Engineer: What is the target, and where does the binder sit?

Analyst: It is a flavin reductase-like domain-containing protein from Actinomycetes, possibly just one domain of it. The site combines several strands with neighbouring loops, offering arginines alongside hydrophobic side chains. All structures and outcomes here come from computer prediction, not measurement.

Engineer: The target sequence is: MHSDNTRAGATAAPAPSPGGRVRDPACPEGFKAAFRHHPAGVAVVTADDGEGPVGLTATSVIPVSAEPPLLAFSLSGRSSTTPRITAAETVVVHLLAAGQVEAARRFATSGIDRFADTAAWRRLPTGEPLLCDADVWLRARIAERVPAGGSTLIVAAVLHVRTGDESRFPLVYQDRTWYTLPGSATVD

The starting design, a 67-residue minibinder, is: SEELTNEPFKLMASLIEDGVRMDVKKGVSLKDVKAKIMDWAKFYTDNPKQLAYFRKLIEKTYKEAAQ

Folding the sequences together gives this model.
Amino acid sequence: MHSDNTRAGATAAPAPSPGGRVRDPACPEGFKAAFRHHPAGVAVVTADDGEGPVGLTATSVIPVSAEPPLLAFSLSGRSSTTPRITAAETVVVHLLAAGQVEAARRFATSGIDRFADTAAWRRLPTGEPLLCDADVWLRARIAERVPAGGSTLIVAAVLHVRTGDESRFPLVYQDRTWYTLPGSATVD
Amino acid sequence: SEELTNEPFKLMASLIEDGVRMDVKKGVSLKDVKAKIMDWAKFYTDNPKQLAYFRKLIEKTYKEAAQ
């Protein structure tokens, strides 16, 4: 979601042979289409790189390890926020519930001051912005900044965890649409 | 003693310790660190036992980090 790669313009395929198109190596359009359909949890990542609060909505947050506790997420090189997150020493990763869709939209919107409502967030004693409606969040130190094609893969060591109050439904993103998972939709 | 052992309190205490250590590295004085963090702590809680604990924690952590 925080990646603008989904808006990439059409990439010219190799000229097709007469009578049909030879299958290219995995093309960007097909790659994006496949993952667009794959449902993702939604997070907001915040930091302060010394130049003020920054943040973005991410759908790539994964747990990497429990011992030691590590998480990872991908930052698009096309996002103007990526250099500032990458420059920070620490981040806060907010794992969003369905009721936080407005925050997810705000931190995915380009060209606005995402921190304009000073009643909606507060700095931790360590300086990172925390959303006031946050329930489940992790404070982490960036350990690795790995160039990965047009993106940067962040691996971060988790320092603090707020596990939240249970019973919230998750926020899910699929096919450019926001969803939740109702309890009645469980499968055996 | 639950007010000094519950998970939300322990989380805040740990964040305060890290915040103090970061400010020591930046050369911020104990007076300024204490004023800043206690101003935040009063937003988190108005429990006088927790606030007293945080004041002592800031002073202790600062002293250890400044050595």

How do they meet?

Analyst: On the binder's first helix, L11 rests against target W137, H160 and R162, and L15 against L124, P125 and H160. Binder S14 hydrogen-bonds to H160, D18 forms a salt bridge with R139, and M22 touches T126. On its second helix, W40 and F43 meet target R122, R123 and P125.

Engineer: The first round is L11F, replacing the leucine against target W137, H160 and R162. What happens?

Analyst: It scores below the starting design, which remains the incumbent, our best so far. The phenylalanine keeps W137 and H160 but trades R162 for V161, and binder L15 loses target L124. The larger ring probably disturbs the helix's fit.

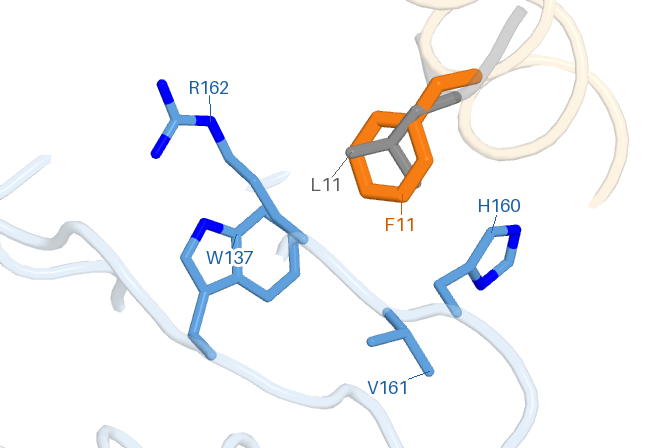
L11F beside target W137, H160, V161 and R162, with the old side chain gray, the new one orange and target residues blue. In every panel, a dashed line is a polar contact in that particular model; only those that persist from model to model count as bonds in the text.

Engineer: What about F43H, where the phenylalanine lies against target R122?

Analyst: That is predicted to bind better and becomes the incumbent. Histidine keeps the packing and adds a hydrogen bond to R122, so a polar partner may suit this arginine.

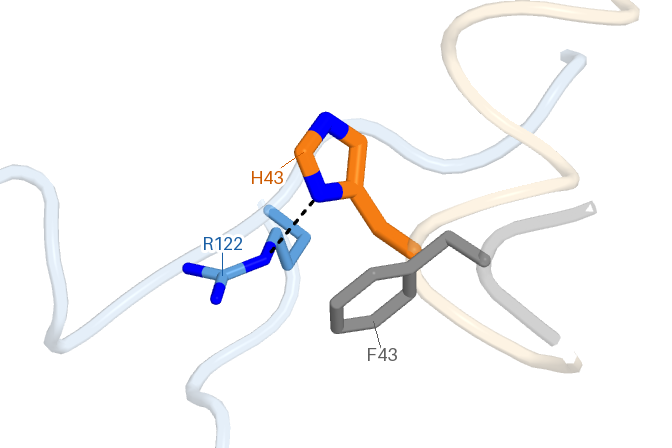
F43H with target R122.

Engineer: Next is E7L+H43D. Binder E7, in the N-terminal loop, has no stable contact, while H43 has that hydrogen bond.

Analyst: The pair is predicted to boost binding, and both substitutions carry forward. L7 settles against target W137, D43 forms a salt bridge with R122, and binder P8 gains contact with R162. Covering the tryptophan and pairing the charges are both plausible gains, but they arrive together.

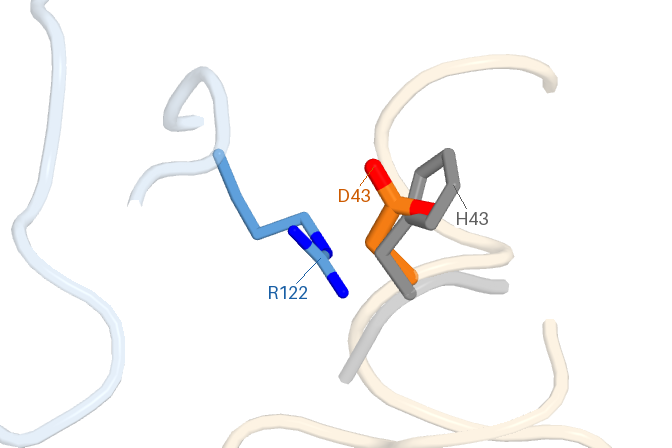
H43D with target R122.

Engineer: And T5I+W40R? The binder's loop residue T5 only grazes target R122, L130 and C132, and W40 now lies against R123, P125 and G127.

Analyst: This scores above the incumbent and replaces it. I5 packs against all three residues the threonine grazed. R40 lies along target R123, L124 and P125 and hydrogen-bonds to the P125 backbone. These contacts apparently outweigh having its positive charge near R123, though neither substitution can be credited alone.

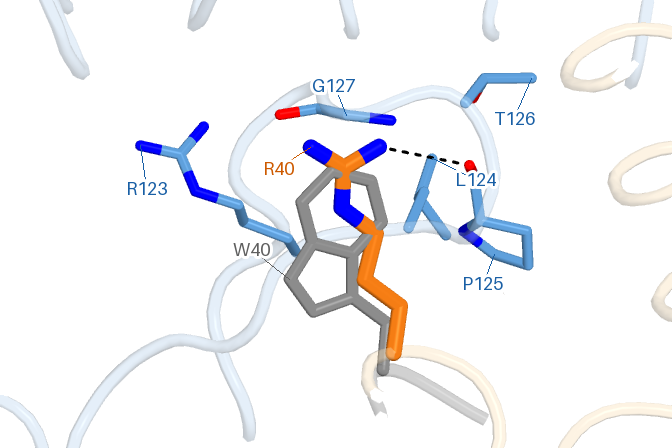
W40R with target R123, L124, P125, T126 and G127.

Engineer: S14H+D43Y changes the serine bonded to target H160 and the aspartate paired with R122. How does it fare?

Analyst: It is predicted to be harmless, but brings no gain, so the incumbent stays. H14 hardly reaches H160, and Y43 packs against R122 without a salt bridge. Neither polar interaction seems indispensable.

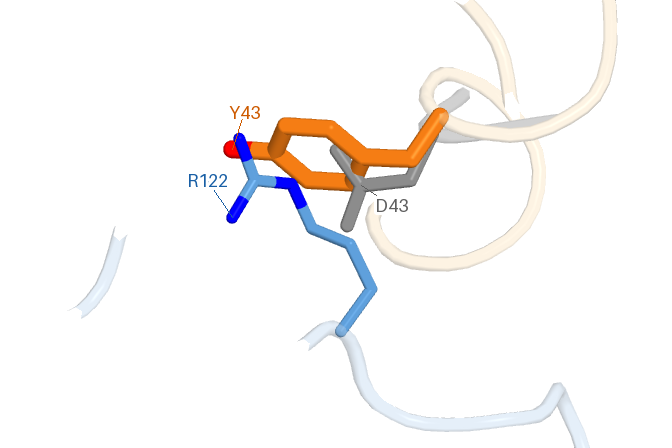
D43Y with target R122.

Engineer: Then comes I5R+L11I. Binder I5 covers target R122, L130 and C132, and L11 still meets W137, H160 and R162.

Analyst: This is a poorer predicted binder. R5 gives up the packing and puts a positive charge near R122, while I11 only brushes W137, H160 and V161. Binder D43 loses its salt bridge, and new contacts from L15 to target R139 and D18 to R141 do not compensate. Charge repulsion, isoleucine's branching near the backbone, or both could be responsible.

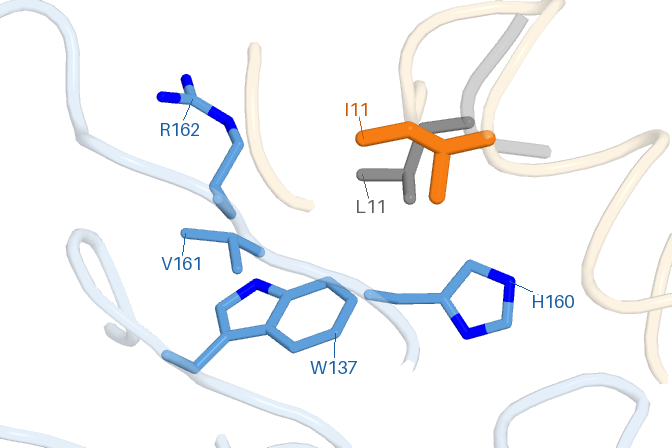
L11I with target W137, H160, V161 and R162.

Engineer: What of E2H+D18N? Binder E2 forms a salt bridge with target R122, and D18 with R139.

Analyst: It scores level with the incumbent and is not kept. H2 makes little contact with R122, but N18 hydrogen-bonds to R139 and packs against T126 and H160. Those contacts may stand in for the lost charge pairing.

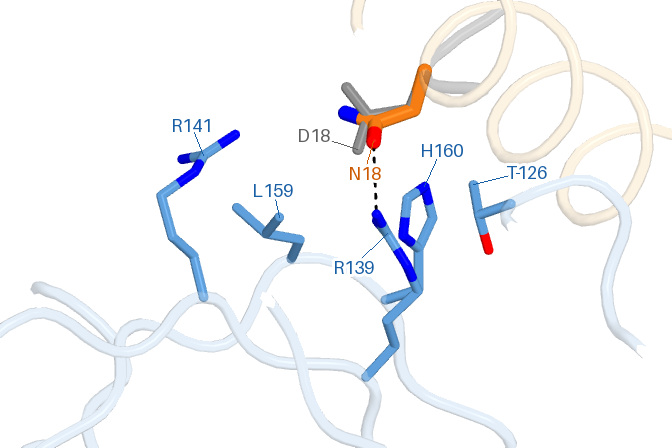
D18N with target T126, R139, R141, L159 and H160.

Engineer: Now D18N+R40K, again changing the partner of target R139, plus the arginine that lies along R123 to P125 and bonds to the backbone.

Analyst: It is predicted to bind far worse, and no reliable binding arrangement emerges, so there are no contacts to read. Since D18N is tolerated alongside E2H, suspicion falls on R40K, although it is not tested alone. Lysine keeps the charge but lacks arginine's flat group with several hydrogen-bond donors.

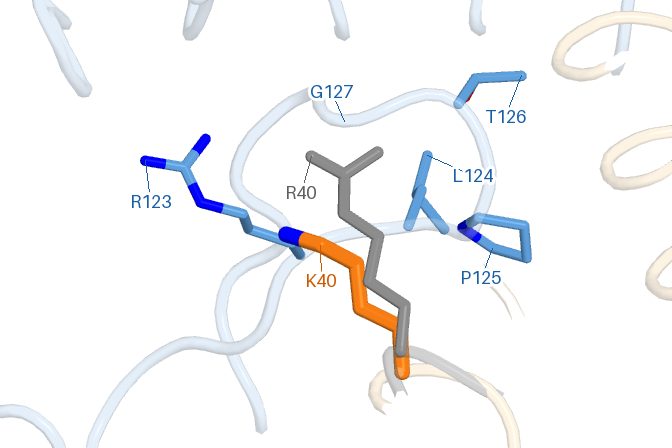
R40K, with the variant laid onto the earlier design's pose, beside target R123, L124, P125, T126 and G127.

Engineer: How about D43F+N47D? Binder D43 pairs with target R122, and N47, in a loop, has no lasting contact.

Analyst: Predicted binding is essentially unchanged, and the incumbent stays. F43 packs against R122, and D47 makes no stable contact either. Although histidine beats phenylalanine earlier, position 43 looks permissive in this background, and the contacts do not explain the difference.

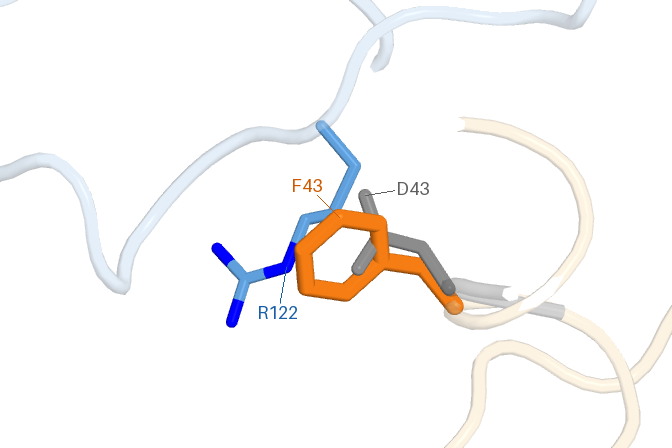
D43F with target R122.

Engineer: L7P+S14P replaces the leucine on target W137 and the serine bonded to H160. What follows?

Analyst: The pair is predicted to diminish binding. P7 touches L124 and W137, and P14 touches H160 without the hydrogen bond. The binder's loop rearranges: I5 leaves target R122, L130 and C132 and bonds through its backbone to R162, while N6 bonds to W137 and the A134 backbone. Proline restricts the backbone and lacks the amide hydrogen a helix uses, so either substitution could hurt.

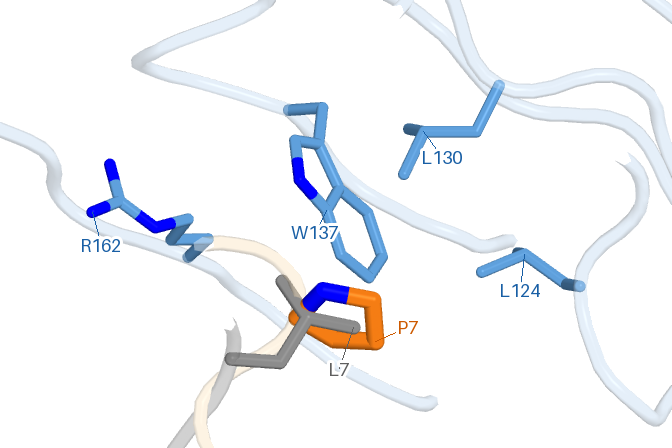
L7P with target L124, L130, W137 and R162.

Engineer: What does I5V do alone, shortening the side chain on target R122, L130 and C132?

Analyst: It is predicted to be harmless, without displacing the incumbent. Valine retains only C132, so touching all three appears unnecessary.

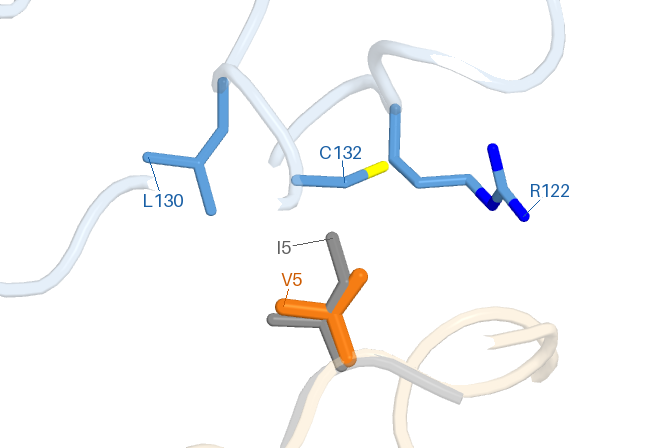
I5V with target R122, L130 and C132.

Engineer: And I5L+I16V, changing that same isoleucine and the first-helix one against target P125?

Analyst: This scores about even, so nothing carries forward. L5 reaches R122 and C132, and V16 still meets P125. Both positions seem to accept a similar aliphatic side chain.

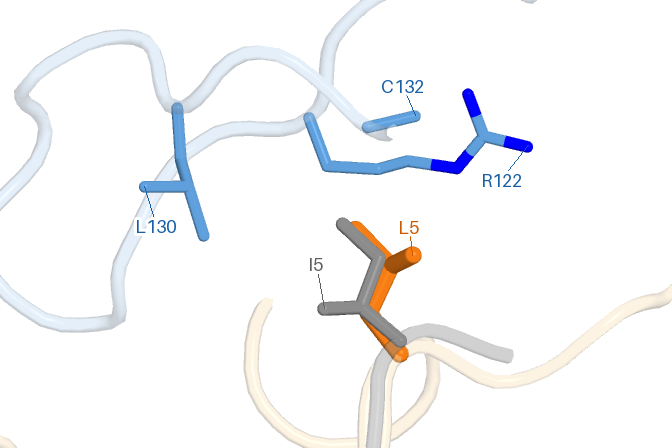
I5L with target R122, L130 and C132.

Engineer: Next is S14P+M22F, at the serine bonded to target H160 and the methionine touching T126.

Analyst: It scores below the incumbent. P14 again only packs against H160, and F22 contacts E89 instead of T126. Binder I5 loses target L130, and L15 loses L124. Both proline-14 variants suffer, whereas the histidine variant loses the same hydrogen bond harmlessly. That suggests helix distortion, though M22F may contribute.

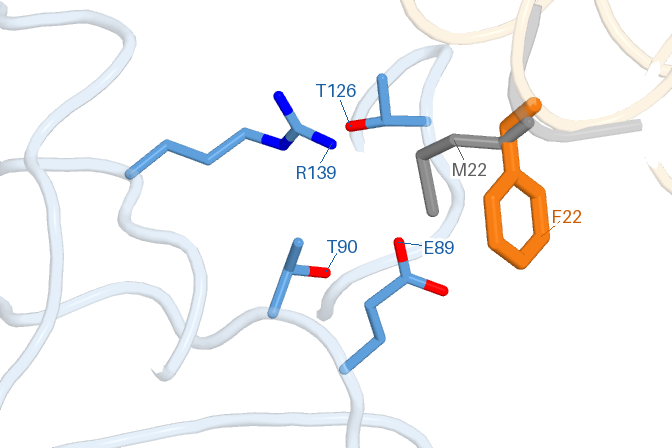
M22F with target E89, T90, T126 and R139.

Engineer: What about M22A+Y44F? Binder M22 touches target T126, while Y44, on the second helix, packs against R123 and L124 and hydrogen-bonds to their backbone.

Analyst: The prediction hardly moves, and the incumbent stands. A22 has no stable contact, and F44 keeps the packing without the hydrogen bonding. The methionine contact and tyrosine hydroxyl both appear dispensable.

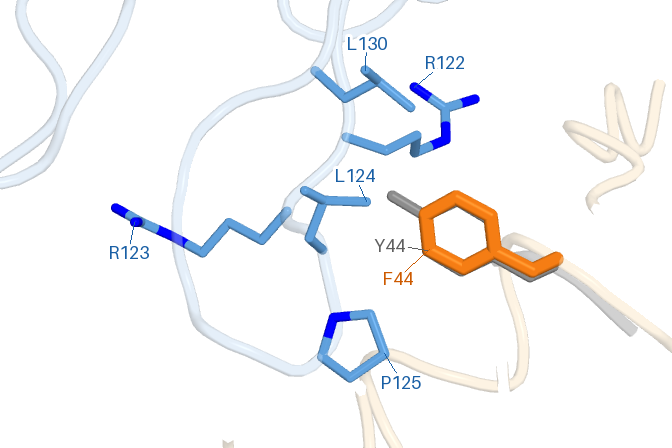
Y44F with target R122, R123, L124, P125 and L130.

Engineer: And I37K, at a second-helix isoleucine that only skims target P125?

Analyst: It scores far below the incumbent. K37 makes no stable target contact, yet binder R40 loses its bond to the P125 backbone, D43 its salt bridge with R122, and I5 its contact with L130. The isoleucine may support the binder's own helix packing, which a charged lysine would upset.

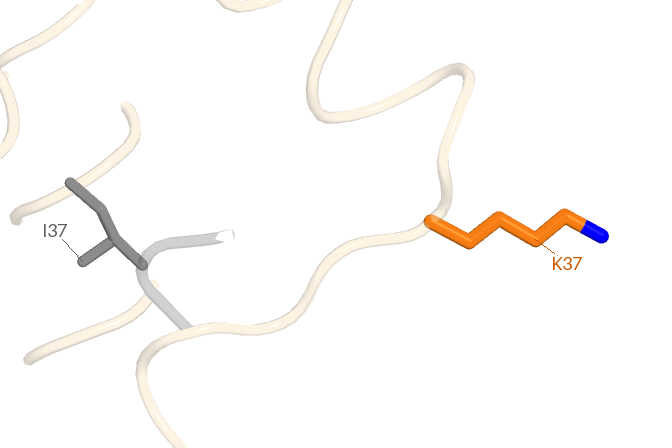
I37K, with the old binder laid onto the new pose and no target residue close enough to be drawn.

Engineer: Which design comes out best overall?

Analyst: The one carrying T5I+E7L+W40R+F43D. It scores far above the start, with a confidently predicted interface. Its sequence is: SEELINLPFKLMASLIEDGVRMDVKKGVSLKDVKAKIMDRAKDYTDNPKQLAYFRKLIEKTYKEAAQ

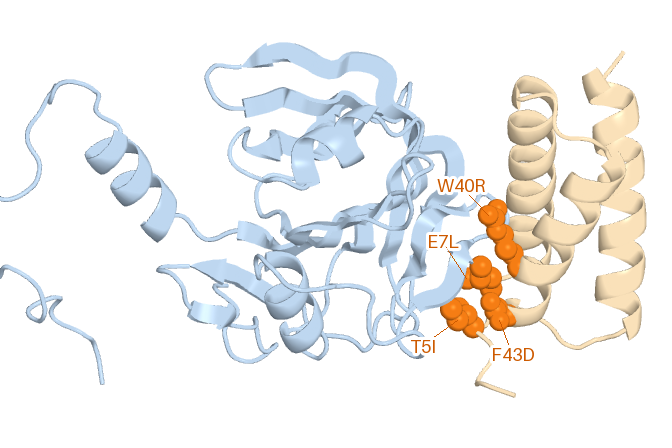
The whole final complex, with the target pale blue, the binder pale orange and side chains that differ from the start as orange spheres.

Engineer: So what does this target want from a binder?

Analyst: The predictions favor hydrophobic contacts from the binder's loop and first helix: isoleucine, valine or leucine at 5 near target C132, leucine at 7 on W137, and leucine at 11 against W137, H160 and R162. Binder M12, L15 and I16 cover target P125, though only 16 is varied. On the second helix, they favor arginine at 40 reaching the P125 backbone, an aromatic ring at 44 against R123 and L124, and isoleucine kept at 37. Position 43 accepts aspartate or an aromatic ring beside R122, and 18 accepts aspartate or asparagine facing R139.

They most clearly disfavor lysine at 37 and phenylalanine at 11. On evidence from paired substitutions only, they also argue against lysine at 40, arginine at 5, isoleucine at 11 and proline at 14, with proline at 7 and phenylalanine at 22 less certain.